Designing a minibinder against a nucleotide pyrophosphohydrolase

A methionine set among glutamates marks the binding site on this target, a nucleotide pyrophosphohydrolase from Gammaproteobacteria. It lies along a helix, with a cluster of aromatic residues in and beside the preceding loop.

Target sequence: MNLLEKVLFLEQEAADFGFQWETTAQIIEQIQSECMEISEHLQSKQSMNQSGLQEEIGDLLHAVFSLCVYCQFSPQDTLKKTLEKFERRLQAVKTVAKEKKLNNLQGQSFDELMLIWNLAKKRVG

Starting binder, 94 residues: MSPAERQRQIAFYRQAVAFYAKYYRRLQGDGRRLRARFRARLAELRAEGGGAAEEAIRRLRESHRMMRAFNRDMMAKTRRRYNRSLARLRELLS

In silico complex, binder last:
């Protein structure tokens, strides 16, 4: 059983036991709480506790997949769809870069990167 | 720290403090609702009676205990985050 299948299985097992979310608002608030904590770690400029930050990112991933399952979506299918979209767009980004005579995008400004990304999106959806 | 950076951090920590305060109050309300629903469902099952009801009560108590523990954990976590954010905000404003 891969990890995405395990997430679905564990969420369903918890719900069958009665350990379940009551509303999407509860899940959204937990996601927002994890985002705030992650942002706080990144804002402090102190040496980050890499294990602690990774744990908080893991908590965020779990909360997002809890929402996914609550909405009756497969975590596997949901992630597959968005990665297929990203891969398609990344290939288009490389094509746009080649048309602009760029071997890569290193050194381009954030504004130029966003322009190229938006062109890629327009081409391939 | 530059004045612009200090102002950005003040704005961030004001937002964090406000969020954690609101979320803590929401978690308190969730706890009250958990207890209210547990008591209502328990009363229904006791009125039904029988072996099936006894098993359902056992499952209800276990699931309720886990949900209350989760709620307590989230409240404690949120309180710690609130206190830390408030202390940082106070430091930035001093």
């Amino acid at each position: 059983m891969n990890l995405l299948e395990k997430v679905l299985f564990l969420e369903q097992e918890a719900a069958d036991f009665g350990f379940q979310w009551e509303t999407t608002a509860q899940i959204i608030e937990q996601i927002q709480s994890e985002c705030m904590e992650i942002s706080e770690h990144l804002q402090s400029k102190q040496s980050m506790n890499q294990s602690g930050l990774q744990e908080e990112i893991g908590d965020l991933l779990h909360a997002v997949f809890s929402l996914c399952v609550y909405c009756q979506f497969s975590p596997q299918d949901t992630l597959k769809k968005t990665l297929e979209k990203f891969e398609r767009r990344l290939q288009a980004v490389k094509t746009v870069a080649k048309e602009k005579k760029l071997n890569n995008l290193q050194g381009q400004s954030f504004d130029e990167l966003m322009l190229i990304w938006n062109l890629a999106k327009k081409r391939v959806g | 720290m530059s004045p612009a950076e200090r102002q950005r951090q003040i704005a961030f920590y004001r937002q964090a403090v406000a969020f954690y305060a609101k979320y803590y109050r929401r978690l308190q309300g969730d706890g009250r609702r958990l207890r209210a629903r547990f008591r209502a469902r328990l009363a229904e099952l006791r009125a039904e009676g029988g072996g099936a009801a006894e098993e359902a009560i056992r499952r209800l108590r276990e699931s309720h205990r886990m949900m209350r523990a989760f709620n307590r954990d989230m409240m404690a976590k949120t309180r710690r985050r609130y206190n830390r954010s408030l202390a940082r905000l106070r430091e930035l404003l001093s």

All structures and effects described here come from computational prediction rather than measurement, and real binding may differ.

The binder's first helix runs past that methionine, target M36, while its second reaches from the target's aromatic cluster to E37 and E40. Each variant is made from, and compared with, the working design, meaning the best one so far.

1. Q: What does M67→Y do in the binder's second helix?

A: It is expected to hurt. The methionine rests against target F19 in the loop, and with tyrosine the binder can no longer be placed reliably on the target. A rigid ring may fit poorly where a flexible chain can adapt. M67 stays.

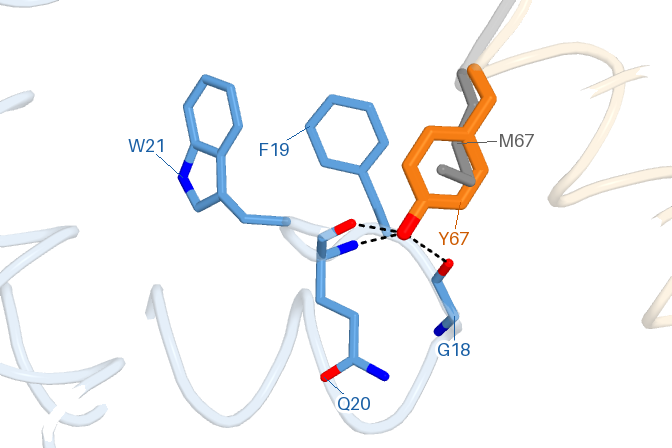
Binder M67→Y, with the old side chain in gray, the new one in orange, and target G18, F19, Q20 and W21 in blue. The close-ups each come from a single predicted structure, whose polar contacts are dashed; the text goes by what most predictions agree on, which may be fewer bonds.

2. Q: How does R26→H, in the first helix, fare?

A: Computed binding goes up. Arginine lies against target E29 and forms a salt bridge with it; histidine stays in contact and makes a hydrogen bond instead. The shorter side chain may reach the same partner with less flexibility to lose on binding. H26 enters the working design.

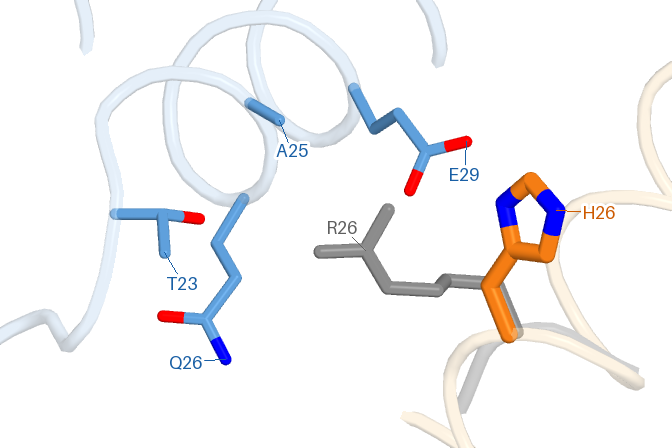
Binder R26→H beside target T23, A25, Q26 and E29.

3. Q: What about H26→Y at the same position?

A: This is predicted to destabilize the complex greatly. Histidine hydrogen-bonds to target E29, whereas the tyrosine variant has no dependable bound arrangement. Tyrosine can also donate a hydrogen bond, but its long, stiff side chain may put the donor in the wrong place. H26 is kept.

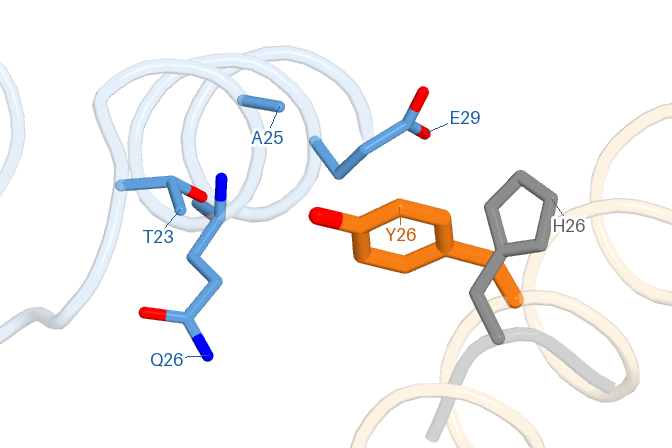
Binder H26→Y with target T23, A25, Q26 and E29.

4. Q: What follows from M66→F in the second helix?

A: Computed binding is essentially unchanged. In the working design, methionine touches target F17 and F19; phenylalanine keeps only F17. Contacts also drop out between binder F70 and target W21, and between binder M74 and target Q30. The ring's broader surface may offset these losses, but M66 is retained.

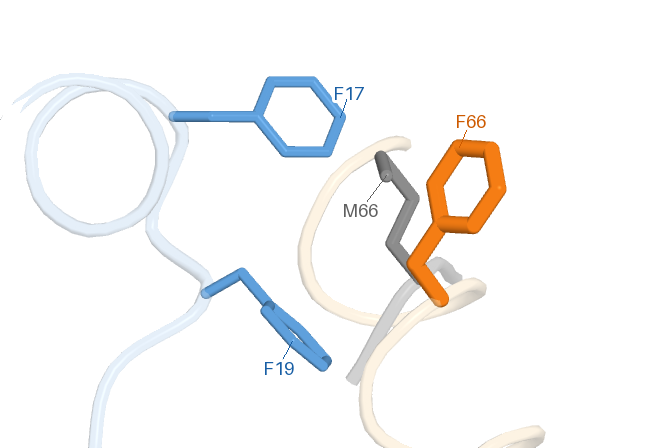
Binder M66→F next to target F17 and F19.

5. Q: How does the complex respond to R81→G, farther along the second helix?

A: Computed binding falls sharply. Arginine hydrogen-bonds to target S33 and forms salt bridges with E34 and E37, while glycine only grazes E40. Nearby, binder K77 gains a salt bridge to target E37 as binder R84 loses one, and binder Y20 replaces Y13 against target E40. This reshuffling apparently cannot make up for a long, positive side chain among the acids. R81 stays.

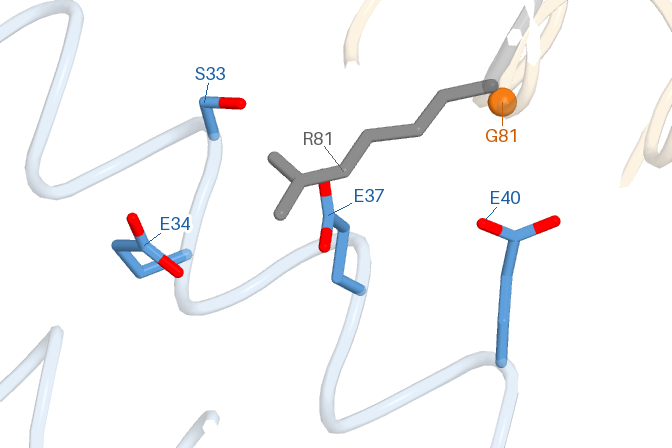
Binder R81→G opposite target S33, E34, E37 and E40.

6. Q: What is the effect of F19→Q in the binder's first helix?

A: It is expected to hurt badly. The binder's phenylalanine lies across target Q32, S33 and M36, and with glutamine the prediction does not settle on a binding mode. A polar amide is probably a poor cover for the greasy methionine side chain. The binder keeps F19.

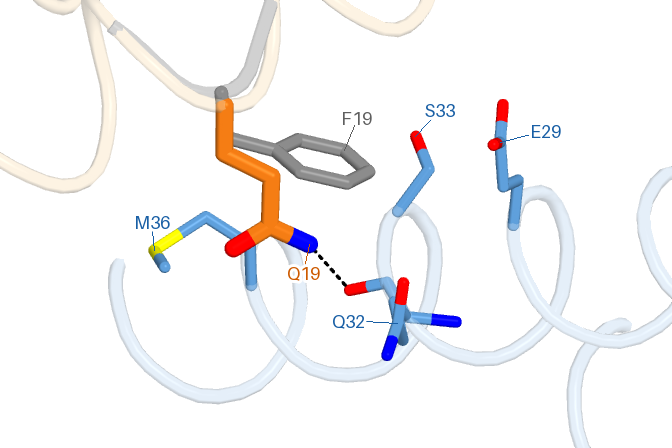
Binder F19→Q with target E29, Q32, S33 and M36.

7. Q: What happens when R81→E reverses a charge on the binder?

A: The complex is predicted to be far less stable. Arginine pairs with target E34 and E37, and a glutamate in its place would probably be repelled by both. That is an inference, since the variant's placement is too uncertain to read contacts from. The mutation is dropped.

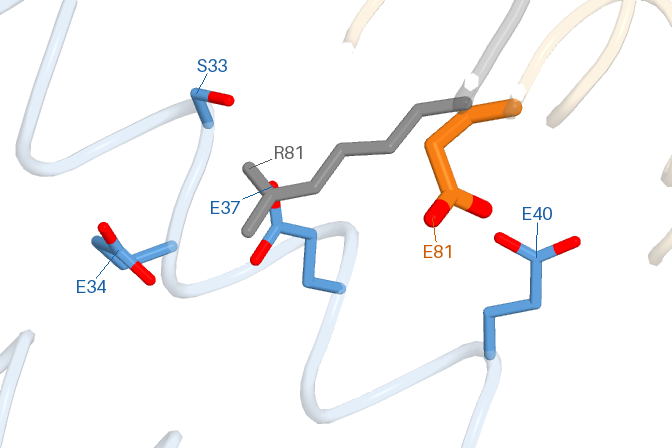
Binder R81→E near target S33, E34, E37 and E40.

8. Q: What does the binder mutation M67→T bring?

A: A steep drop in computed binding. Methionine reaches the ring of target F19, but threonine merely brushes G18. Threonine is short and branches close to the backbone, so it may both fall short of the ring and sit less comfortably in a helix. Taken with the tyrosine variant, this suggests a need for both reach and flexibility. M67 remains.

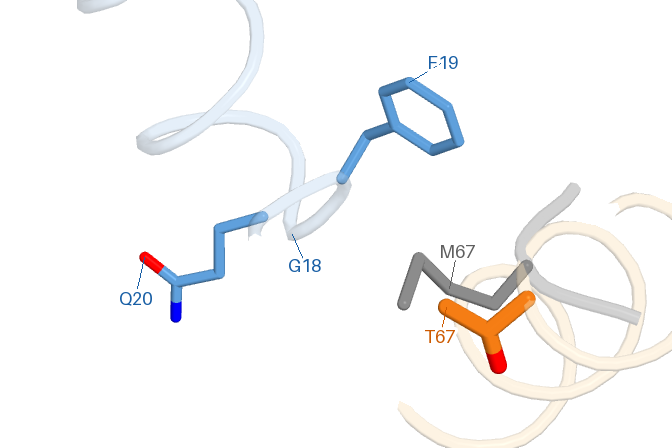
Binder M67→T beside target G18, F19 and Q20.

9. Q: How does R81→H compare with the working design?

A: It is predicted to destabilize the complex severely. Arginine's links to target S33, E34 and E37 give way to a complex with no trustworthy geometry. Histidine is shorter and mostly uncharged at neutral pH, so it likely fails for a reason shared with glycine and glutamate: none extends a positive charge to the acids. R81 is kept.

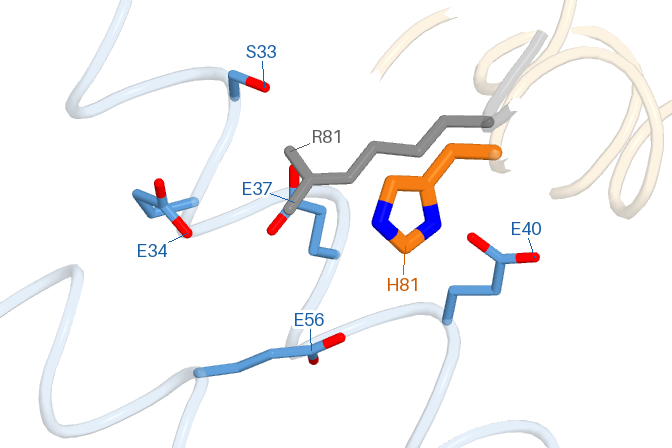
Binder R81→H with target S33, E34, E37, E40 and E56.

10. Q: What comes of adding a hydroxyl to the binder with F19→Y?

A: Computed binding goes down a long way. Phenylalanine covers target Q32, S33 and M36, yet the very similar tyrosine yields no convincing docked structure. There may be no room for the hydroxyl, or it may be buried without a hydrogen-bond partner. Phenylalanine stays.

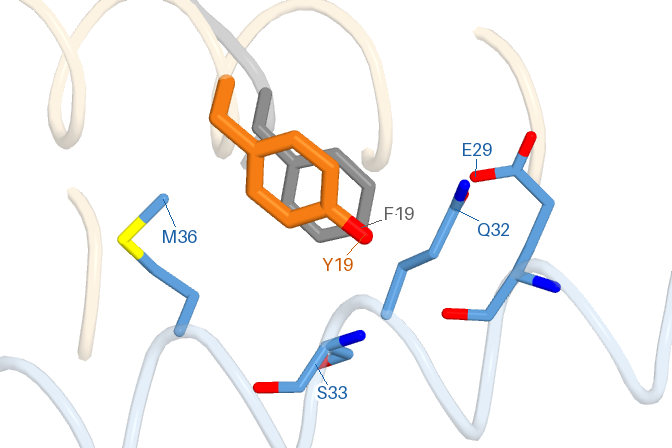
Binder F19→Y alongside target E29, Q32, S33 and M36.

11. Q: And Y23→N, one turn along the binder's first helix?

A: This is expected to hurt a great deal. Tyrosine leans on target E29 and S33 and hydrogen-bonds to Q30. The asparagine variant cannot be positioned with confidence; its side chain is plausibly too short to span those residues, even though it can form hydrogen bonds. The working design is unchanged.

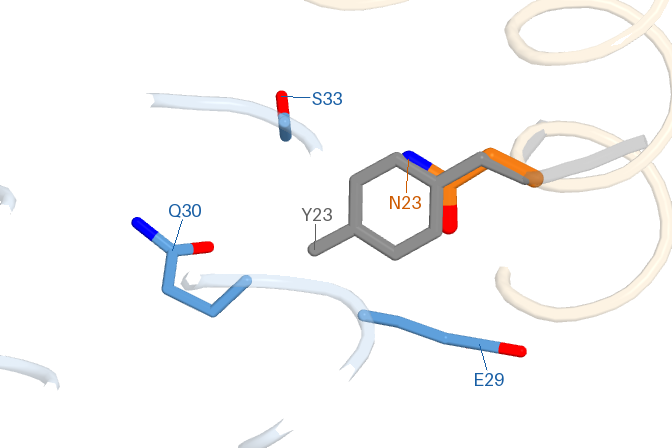
Binder Y23→N facing target E29, Q30 and S33.

12. Q: What does R33→P do, later in the first helix?

A: It leaves computed binding about where it was. Both arginine and proline make only glancing contact with target E22, which suggests that this position contributes little here. Proline usually strains a helix, and the contacts do not explain why no cost appears. R33 is retained.

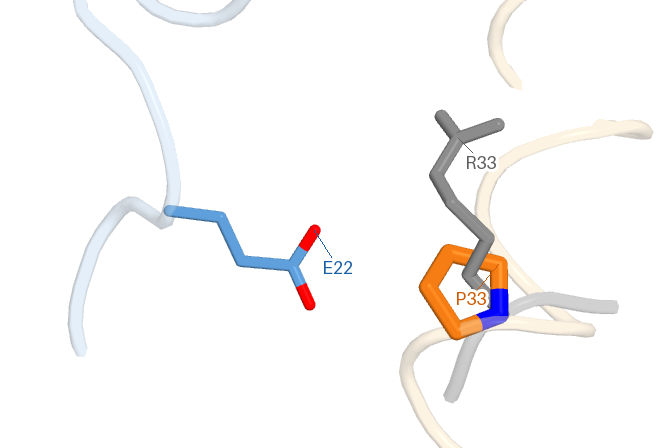
Binder R33→P near target E22.

13. Q: How does the binder fare with F19→L?

A: Computed binding goes down, though less than with glutamine or tyrosine. Leucine meets the same target residues as phenylalanine, Q32, S33 and M36, and binder Y20 and Y23 gain packing against target E40 and Q30, respectively. Staying nonpolar seems to preserve the arrangement, but the flat ring probably covers this surface better. Binder F19 stays.

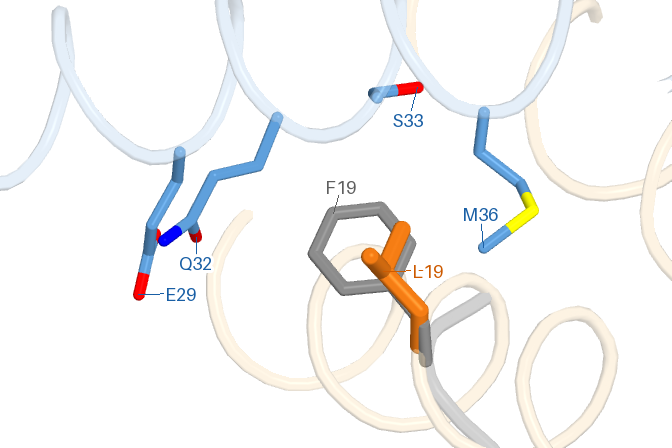
Binder F19→L with target E29, Q32, S33 and M36.

14. Q: What is the result of K22→R in the first helix?

A: It is predicted to destabilize the complex strongly. Lysine only skims target E29, and arginine makes no consistent contact with the target. The contacts do not account for so large an effect from a mutation that preserves charge. K22 is kept.

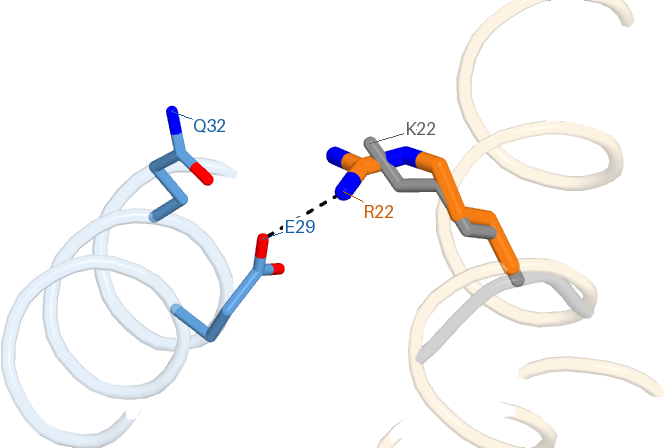
Binder K22→R near target E29 and Q32.

15. Q: What happens with Y20→R, also in the first helix?

A: It is expected to help. Tyrosine sits against target M36, whereas arginine forms salt bridges with E37 and E40. In exchange, binder R81 gives up its bonds to target S33 and E34, and binder M74 loses touch with target Q30. The new charge pairing appears to outweigh those losses, and R20 is carried forward.

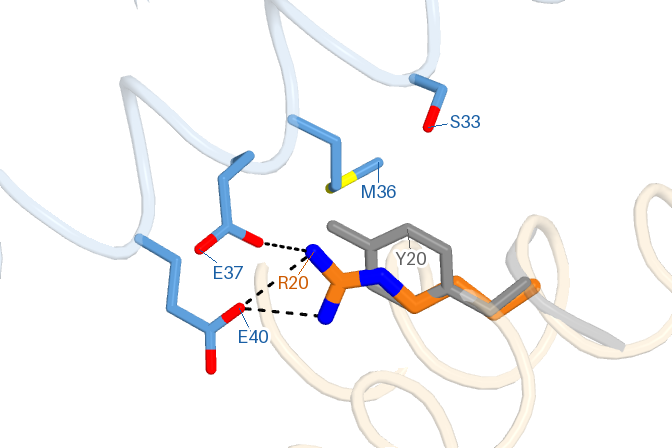
Binder Y20→R opposite target S33, M36, E37 and E40.

16. Q: What does R20→F then do at that position?

A: Computed binding declines. Phenylalanine settles against target M36, giving up arginine's salt bridges to E37 and E40, while binder R81 regains its bonds to target S33 and E34. The pattern resembles that of tyrosine, reinforcing the inference that a positive charge is worth more here than an aromatic ring. R20 stays.

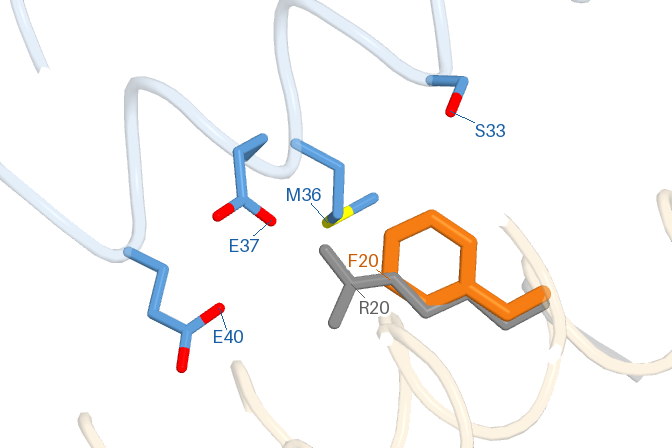
Binder R20→F with target S33, M36, E37 and E40.

17. Q: How does the binder mutation Y23→R turn out?

A: It is predicted to stabilize the complex. Arginine preserves tyrosine's packing against target E29 and S33 and its hydrogen bond to Q30, and adds a salt bridge with E29. Binder F19 also comes into contact with target E29. Unlike asparagine, arginine seems long enough to do tyrosine's job, and it brings a complementary charge. R23 joins the working design.

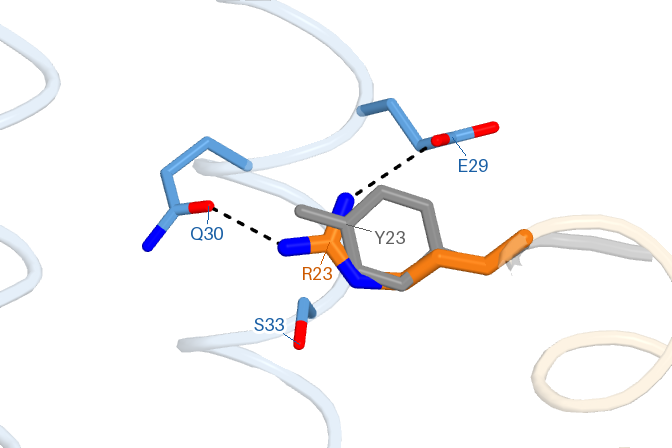
Binder Y23→R facing target E29, Q30 and S33.

18. Q: What is the effect of R84→H in the second helix?

A: Computed binding holds roughly steady. Arginine's salt bridges to target E37 and E40 are replaced by a hydrogen bond from histidine to E40. Binder R20 loses its salt bridge to target E37, but binder K77 gains one, and binder Y13 adds a hydrogen bond to target E40. These neighbors may compensate for the missing charge. R84 is retained.

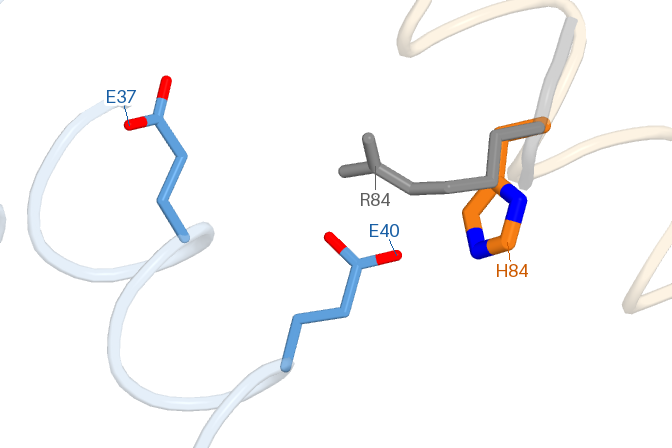
Binder R84→H beside target E37 and E40.

The best design overall is variant 17, which carries R26→H + Y20→R + Y23→R. Its computed binding is far better than that of the starting binder, and its interface is predicted with confidence.

Final sequence: MSPAERQRQIAFYRQAVAFRAKRYRHLQGDGRRLRARFRARLAELRAEGGGAAEEAIRRLRESHRMMRAFNRDMMAKTRRRYNRSLARLRELLS

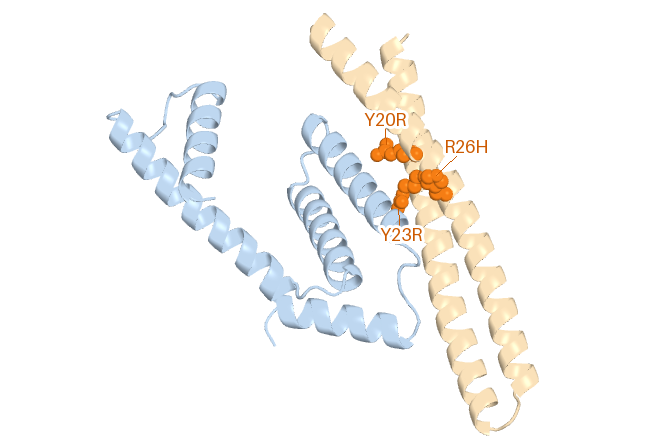
The whole final complex, with the target in pale blue, the binder in pale orange, and the side chains that differ from the start as orange spheres.

The predictions favor a binder that covers this target's nonpolar patches and meets its glutamates with long, positive side chains. Binder F12, A16 and F19 gather around target M36, and at binder position 19 phenylalanine is preferred to leucine and greatly preferred to tyrosine or glutamine. Binder M66, M67 and F70 cover the target's F17, F19 and W21. Methionine is the best of the residues tried at binder position 67, while 66 also accepts phenylalanine.

Along the acidic helix, the predictions favor arginine at binder position 20 for target E37 and E40, at 23 for target E29 and Q30, and at 81 for target E37. More positive charge is not always favored: histidine does better than arginine at binder position 26 and about as well at 84.

On the binder, the predicted liabilities are short or acidic replacements at 81, a polar group at 19, a short side chain such as asparagine at 23 or threonine at 67, tyrosine at 26 or 67, and an aromatic ring in place of arginine at 20. Lysine is also strongly favored over arginine at 22, for reasons the modelled contacts leave open.